Reading a nanobody interface on a Streptomyces Dabb family protein

The surface this nanobody covers on its target, a Dabb family protein from Streptomyces, is mostly helical, with a loop and a little strand alongside. It mixes small alanines and larger nonpolar side chains with charged residues. All structures and binding effects here come from computation, and none is an experimental measurement.

Target sequence: MIQHIVLLKLRPPYSPDEPPLQELERDTNRLQDAIPAIKEMRFGRNVTQRADAHDYALVALFSDEDALASYLDHPAHREVSARWAAVSDRAVADLYEAQSPHEEE

Starting nanobody: QVQLVESGGGVVQAGGSLRLSCAASGSGFIIITMAWYRQAPGNVRRLVAAIVPWLGRTNYEDSVRGRFTISRDNAENTVSLQMNSLKPEDTAIYYCNVKIFDLSTQEVHESWGQGTQVTVSS

Predicted starting complex, target first:
Amino acid sequence: MIQHIVLLKLRPPYSPDEPPLQELERDTNRLQDAIPAIKEMRFGRNVTQRADAHDYALVALFSDEDALASYLDHPAHREVSARWAAVSDRAVADLYEAQSPHEEE
Amino acid sequence: QVQLVESGGGVVQAGGSLRLSCAASGSGFIIITMAWYRQAPGNVRRLVAAIVPWLGRTNYEDSVRGRFTISRDNAENTVSLQMNSLKPEDTAIYYCNVKIFDLSTQEVHESWGQGTQVTVSS
């Protein structure tokens, strides 16, 4: 299992209050409906006031590296990622999900 | 992978107009921003105008607002800067700038034109 983590920071002067950005938020949330490779996904706005906080976080779960690659290459993901790239800076981490041998059945 | 060809610079009297054009060519990317920068002698390169096509948003340096208009032709991948009511302080080398989203690497790359001289005489 691979946990895919993305943090997004809006560049000035962009704001979440702009209707096209709100549409982008909705289209980002809809990726889990369009892309079969996604096992689980959460996307949302940051809710805390910290100097080092980003504005958005995405956390998604994939079976393996091939499933992650299939997601990254999917046309819906590419389109959404291009729109975010125009207005935000991103940070990415991909983690192997820790699995207990006793949790495998 | 993106190539930029700028045109439209030159010498003009104060109060006059010029139109700069920049054509982007190539494949395997999505253009995510297009912009014009300028650099006067002894100064840093500064943003003049930018456009984010999908957002429908333009942005201008305060000193050019109302005088300059950035526009994009999506079919031709061309960005233009219409410069009206030109002043001697607008004299600079103007650079086309694009940011692209590379479809294969999914990374953002920035590209610059060669620059075109604009000289406004008083």
């Amino acid at each position: 299992m691979i946990q895919h983590i993305v943090l997004l920071k809006l560049r000035p002067p962009y704001s979440p209050d702009e209707p096209p950005l709100q549409e982008l938020e909705r289209d980002t949330n809809r990726l889990q409906d369009a892309i079969p490779a996604i096992k689980e996904m959460r996307f949302g706005r940051n809710v805390t006031q910290r100097a080092d906080a980003h504005d958005y976080a995405l956390v998604a779960l994939f079976s393996d590296e091939d499933a992650l690659a299939s997601y990254l290459d999917h046309p819906a993901h590419r389109e959404v990622s291009a729109r975010w790239a125009a207005v935000s800076d991103r940070a990415v981490a991909d983690l192997y999900e820790a699995q207990s041998p006793h949790e495998e059945e | 992978q993106v190539q930029l060809v700028e045109s439209g610079g030159g010498v003009v009297q104060a109060g006059g107009s010029l139109r700069l054009s920049c054509a982007a060519s190539g494949s395997g990317f999505i253009i995510i921003t297009m912009a014009w920068y300028r650099q006067a002698p002894g100064n840093v390169r500064r943003l003049v105008a930018a456009i984010v096509p999908w957002l429908g948003r333009t942005n201008y340096e305060d000193s050019v607002r109302g005088r300059f208009t950035i526009s994009r032709d999506n079919a031709e991948n061309t960005v233009s800067l219409q410069m009206n009511s030109l002043k001697p302080e607008d004299t600079a080398i103007y650079y086309c700038n694009v940011k692209i989203f590379d479809l294969s690497t999914q990374e953002v790359h920035e590209s610059w034109g060669q620059g075109t001289q604009v000289t406004v005489s008083s």

Numbering runs sequentially along each chain, without an antibody scheme. Every mutation is in the nanobody and is judged against the working design, the best one so far.

1. Q: In CDR3, F101 rests against target R78, S81 and A82. What does F101E do? A: It is predicted to destabilize the complex severely, and no reliable binding arrangement emerges. Glutamate might seem a partner for the arginine, but removing the ring and putting a charge against the helix probably costs much more.

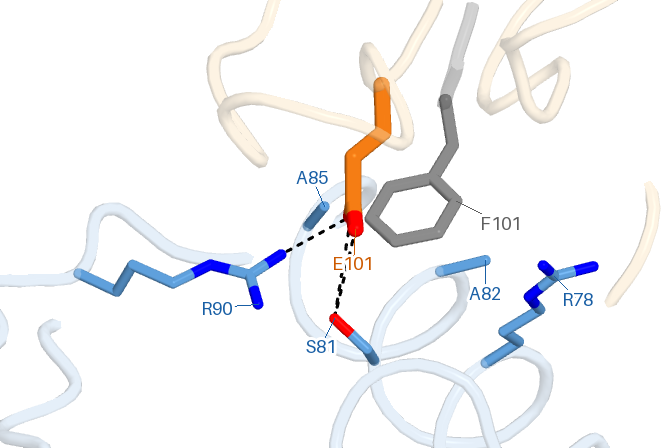
F101E beside target R78, S81 and A82, with the old side chain gray, the new one orange and target residues blue. Dashes in these pictures mark polar contacts in a single prediction; a bond that most other predictions lack is treated as absent in the text.

2. Q: Q106 in CDR3 touches target L72 and hydrogen-bonds to its backbone and to target D73, while its own backbone bonds to target R90. How does Q106D fare? A: Predicted affinity is about the same. Only the bond to R90 survives, which suggests that the glutamine side chain's contacts add little overall.

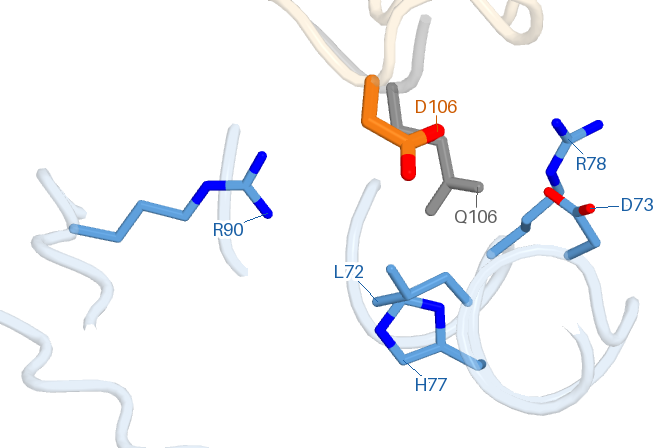
Q106D with target L72, D73 and R90.

3. Q: I30 in CDR1 lies against target A82. What follows from I30K? A: The predicted effect is neutral. Lysine only grazes target E79 and A82, while nanobody N59 picks up target P13 and Q106 picks up target R78. Position 30 seems peripheral enough to accept a charge.

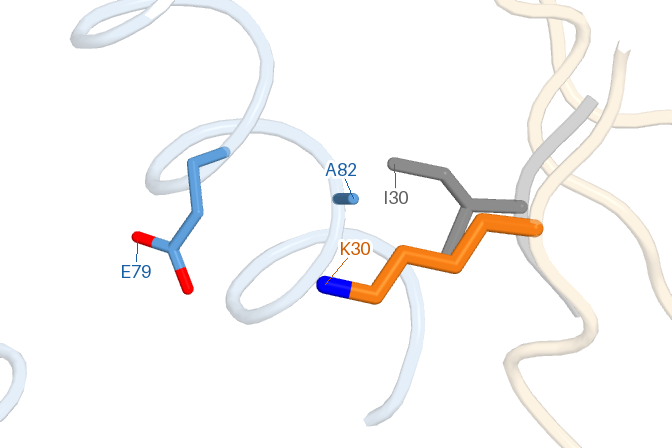
I30K near target E79 and A82.

4. Q: I32 in CDR1 sits on target A82, A85 and A86. What happens with its isomer, in I32L? A: The mutation is computed to be highly unfavorable, leaving no dependable docked structure. Isoleucine branches nearer the backbone than leucine, and this alanine patch may need that shape as well as a nonpolar partner.

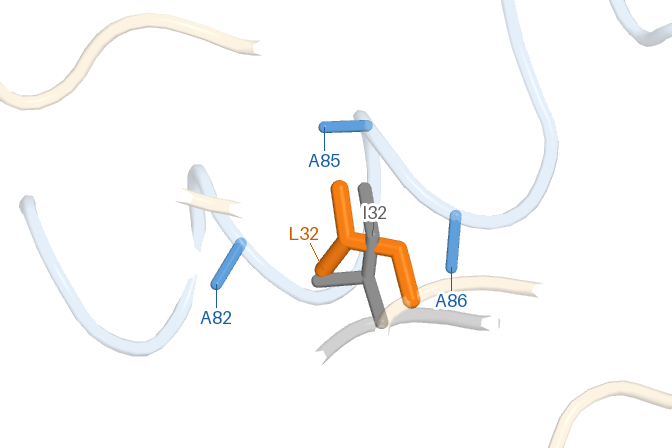
I32L facing target A82, A85 and A86.

5. Q: R57 in CDR2 contacts target P13 and Y14 and forms a salt bridge with target E18. What is the effect of R57Y? A: Predicted affinity hardly moves. Tyrosine keeps the contacts with P13 and Y14 without the salt bridge, so covering this loop may matter more than pairing charges.

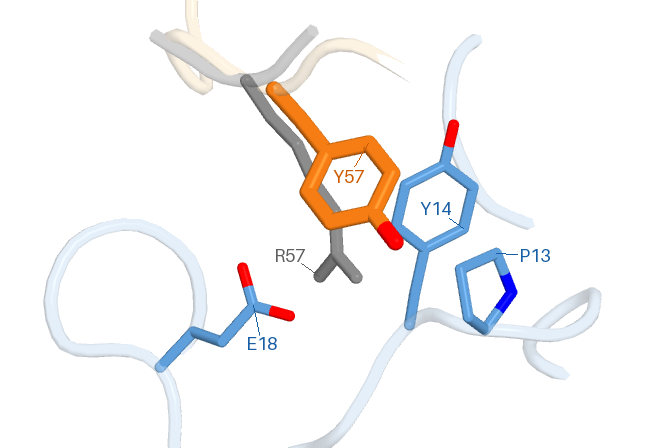
R57Y with target P13, Y14 and E18.

6. Q: V108 in CDR3 just brushes target A85. How does V108L turn out? A: The predicted effect is strongly negative, and the nanobody cannot be placed with confidence. So light a contact hardly explains this, though valine may help hold CDR3 in shape.

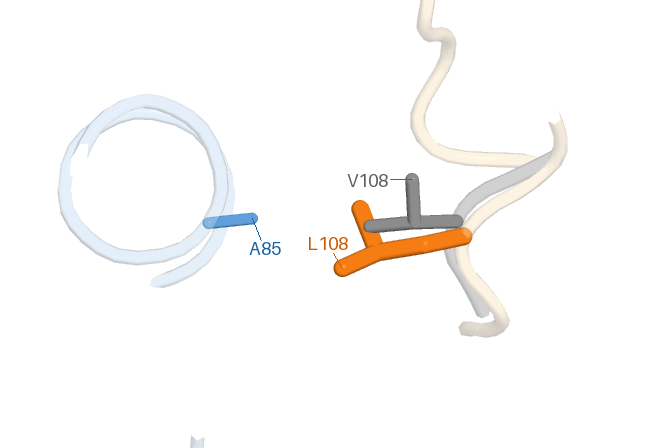
V108L near target A85, laid onto the earlier design's pose.

7. Q: What does F101L do where the ring meets target R78, S81 and A82? A: Predicted affinity is far lower, with no trustworthy model of the complex. Leucine is nonpolar yet fares badly, as glutamate does, which points to a need for a broad, flat ring.

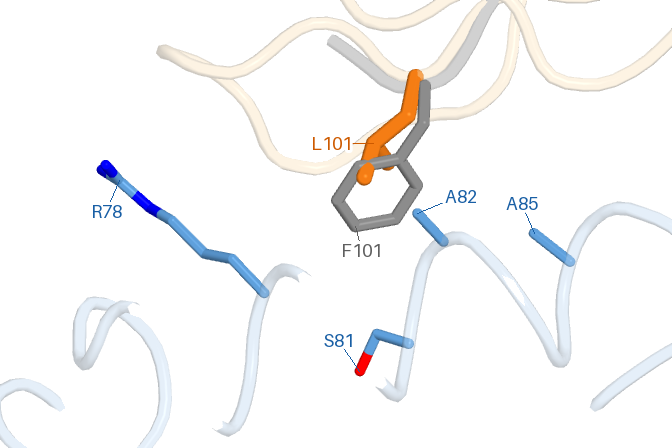
F101L by target R78, S81 and A82, laid onto the earlier design's pose.

8. Q: L55 in CDR2 leans on target Y14 and P20. What comes of L55I? A: It is predicted to stabilize the complex and joins the working design. Isoleucine keeps both partners. Nanobody W54 loses touch with target L21, and nanobody K99 no longer sits near the like-charged target R11. A small repositioning that eases this repulsion could contribute.

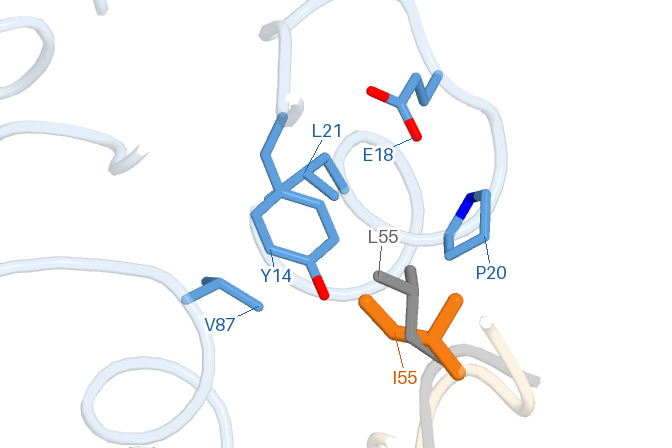
L55I with target Y14, P20 and L21.

9. Q: L103 in CDR3 lies against target R78 and hydrogen-bonds to it through the backbone. How does L103F compare? A: Predicted affinity is higher, and the mutation is carried forward. Phenylalanine stays against R78 without the hydrogen bond, and nanobody Q106 settles against target L72. An aromatic face may suit arginine's long, flat-tipped side chain better than leucine does.

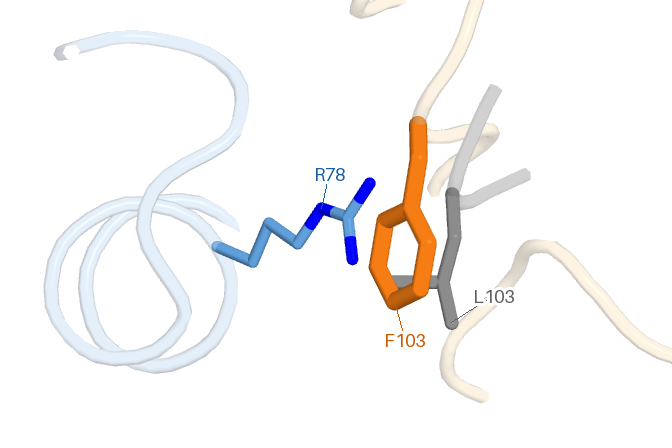
L103F beside target R78.

10. Q: P53 in CDR2 has no lasting contact with the target. What does P53V bring? A: It is computed to be favorable and is kept, so the working design now carries L55I + L103F + P53V. Valine makes no lasting contact either, and nanobody I55 loses target P20. The contacts do not explain the gain; replacing proline may let the loop relax.

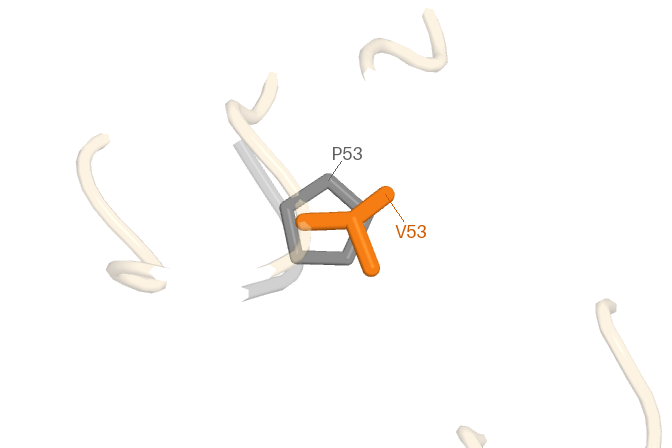
P53V, with no target residue close enough to draw.

11. Q: I32 still covers target A82, A85 and A86. What about I32D? A: It is predicted to destabilize the complex greatly, and no convincing binding mode is found. Alanines offer a carboxylate no charge partner, and aspartate, like leucine, lacks the shape that seems to fit here.

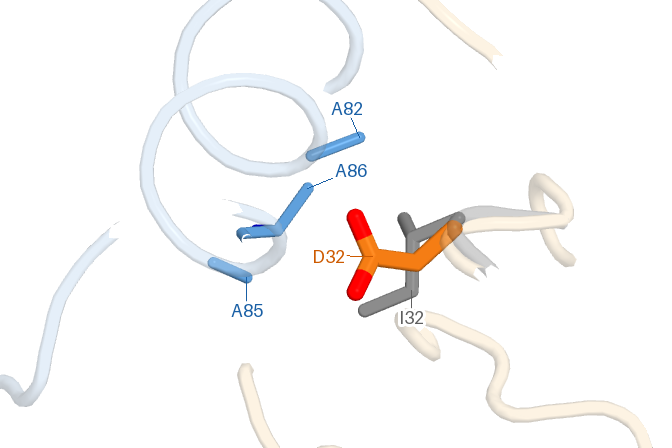
I32D at target A82, A85 and A86, laid onto the earlier design's pose.

12. Q: K99 in CDR3 now has no persistent target contact. What does the charge reversal K99E do? A: The predicted effect is negligible. Glutamate finds no steady partner, although nanobody I55 regains target P20. With the lysine already clear of target R11, there is probably little repulsion left to remove.

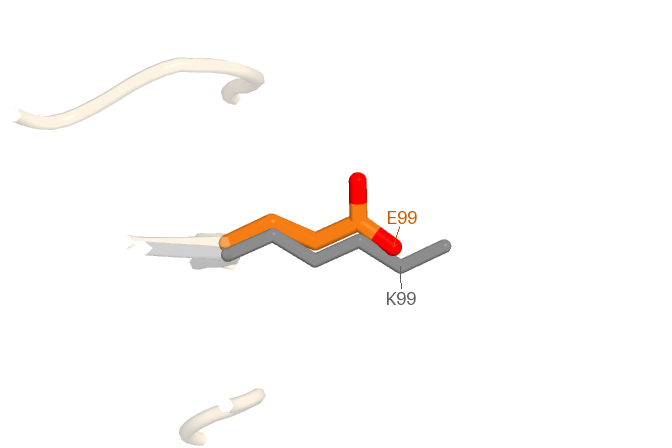
K99E, with no target residue within drawing range.

13. Q: In the working design, F101 rests on target S81 and A82. How does F101Y fare? A: It is computed to be about neutral. Tyrosine keeps both contacts, while nanobody Q106 loses its hydrogen bond to the backbone of target L72. Set beside glutamate and leucine, this suggests that the aromatic ring is what counts.

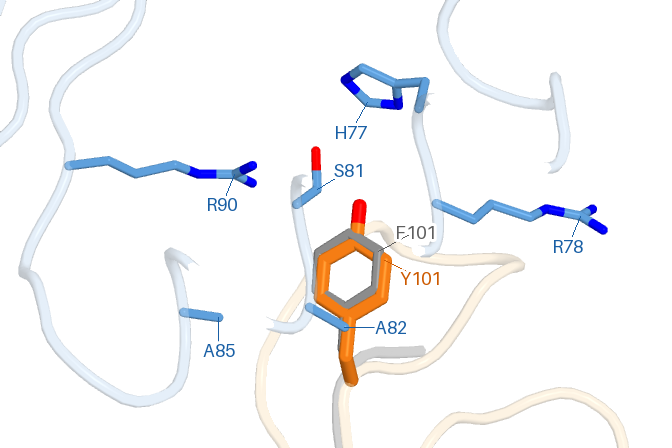
F101Y with target S81, A82 and their neighbors.

14. Q: H109 in CDR3 makes no consistent contact with the target. What results from H109K? A: Predicted affinity is essentially unchanged. Lysine also stays out of contact, so this position probably has little say in binding.

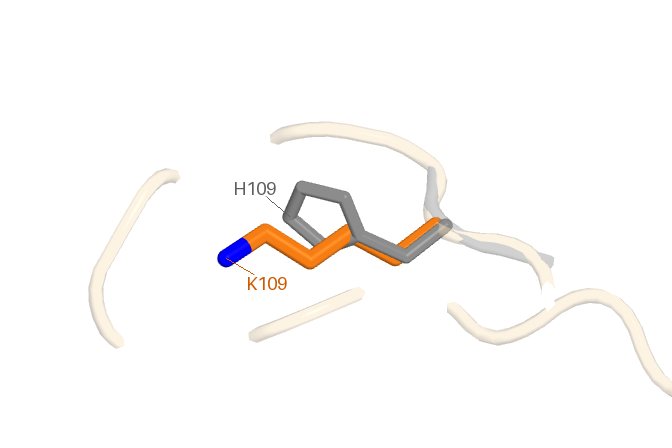
H109K, with no target residue near enough to show.

15. Q: V108 still only skims target A85. What does V108L do in the current working design? A: It is computed to be very unfavorable. Leucine now presses on A85, and nanobody I55 regains target P20. However, nanobody I32 loses A85, W54 loses its hydrogen bond to the backbone of target R83, and Q106 stops packing against target L72. The extra bulk appears to displace more valuable contacts.

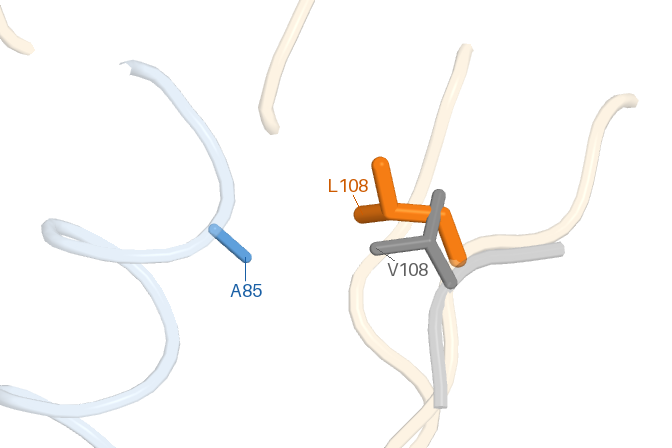
V108L beside target A85.

16. Q: V52 in CDR2 now lightly touches target Y14 and A86. What follows from V52L? A: The predicted effect is sharply negative, with no reliable placement on the target. Valine sits between the target's loop and helix, where there may be no room for a longer side chain.

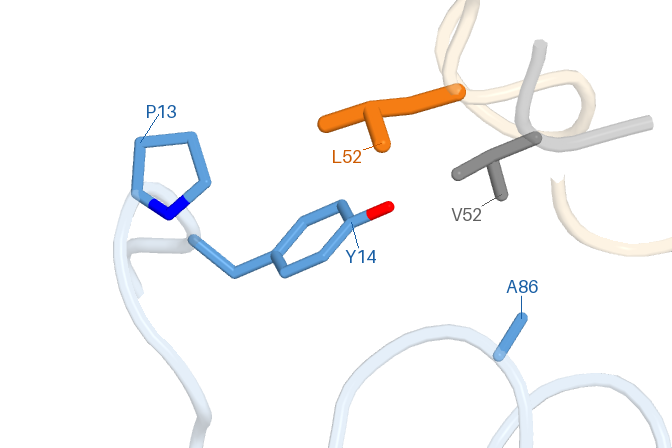
V52L with target P13, Y14 and A86.

17. Q: At the same position near target Y14 and A86, how does V52R compare? A: Predicted affinity is much lower, and the bound arrangement is again uncertain. Since uncharged leucine also fares badly, size is the likeliest shared cause, with charge perhaps an added burden.

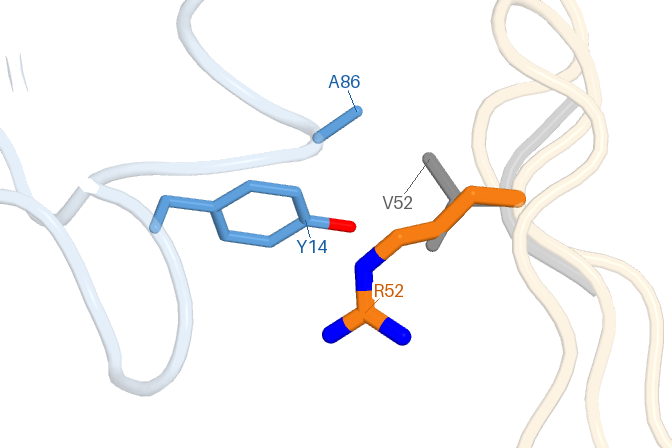
V52R near target Y14 and A86, laid onto the earlier design's pose.

18. Q: With I32 on target A82, A85 and A86, what does I32L do in this working design? A: It is predicted to destabilize the complex markedly. Leucine reaches the same alanines, nanobody I55 gains target P20 and F101 gains target A85, while Q106 loses its packing on target L72. These contacts do not explain so large a drop, but a poorer fit of leucine's shape remains plausible.

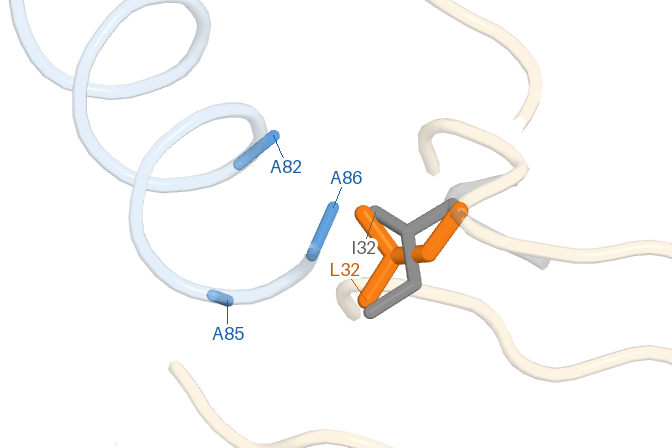
I32L against target A82, A85 and A86.

The best design overall carries P53V + L55I + L103F. Its predicted affinity is far higher than that of the starting nanobody, and its interface is modelled with confidence.

Final nanobody: QVQLVESGGGVVQAGGSLRLSCAASGSGFIIITMAWYRQAPGNVRRLVAAIVVWIGRTNYEDSVRGRFTISRDNAENTVSLQMNSLKPEDTAIYYCNVKIFDFSTQEVHESWGQGTQVTVSS

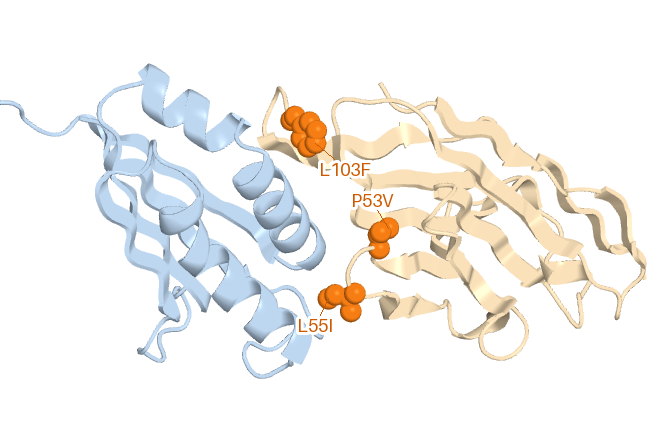
The final complex, with the target pale blue, the nanobody pale orange and the side chains that differ from the start as orange spheres.

For this target, the predictions favor closely fitted nonpolar side chains along the helix running from R78 to V87. In the nanobody, that means isoleucine at 32 over the alanines, phenylalanine or tyrosine at 101 against target S81 and A82, and phenylalanine at 103 against target R78. Nanobody W54, never mutated here, contacts target P20, L24, R83 and V87 and hydrogen-bonds to the backbone of R83. Beside it, the predictions prefer isoleucine at 55 on target Y14, and valine over proline at 53.

Polar contacts and outlying positions look more forgiving: the substitutions tried at nanobody 30, 57, 99, 106 and 109 leave predicted affinity about the same. The predictions disfavor enlarging the valines at 52 and 108, removing the ring at 101, and putting either leucine or aspartate at 32.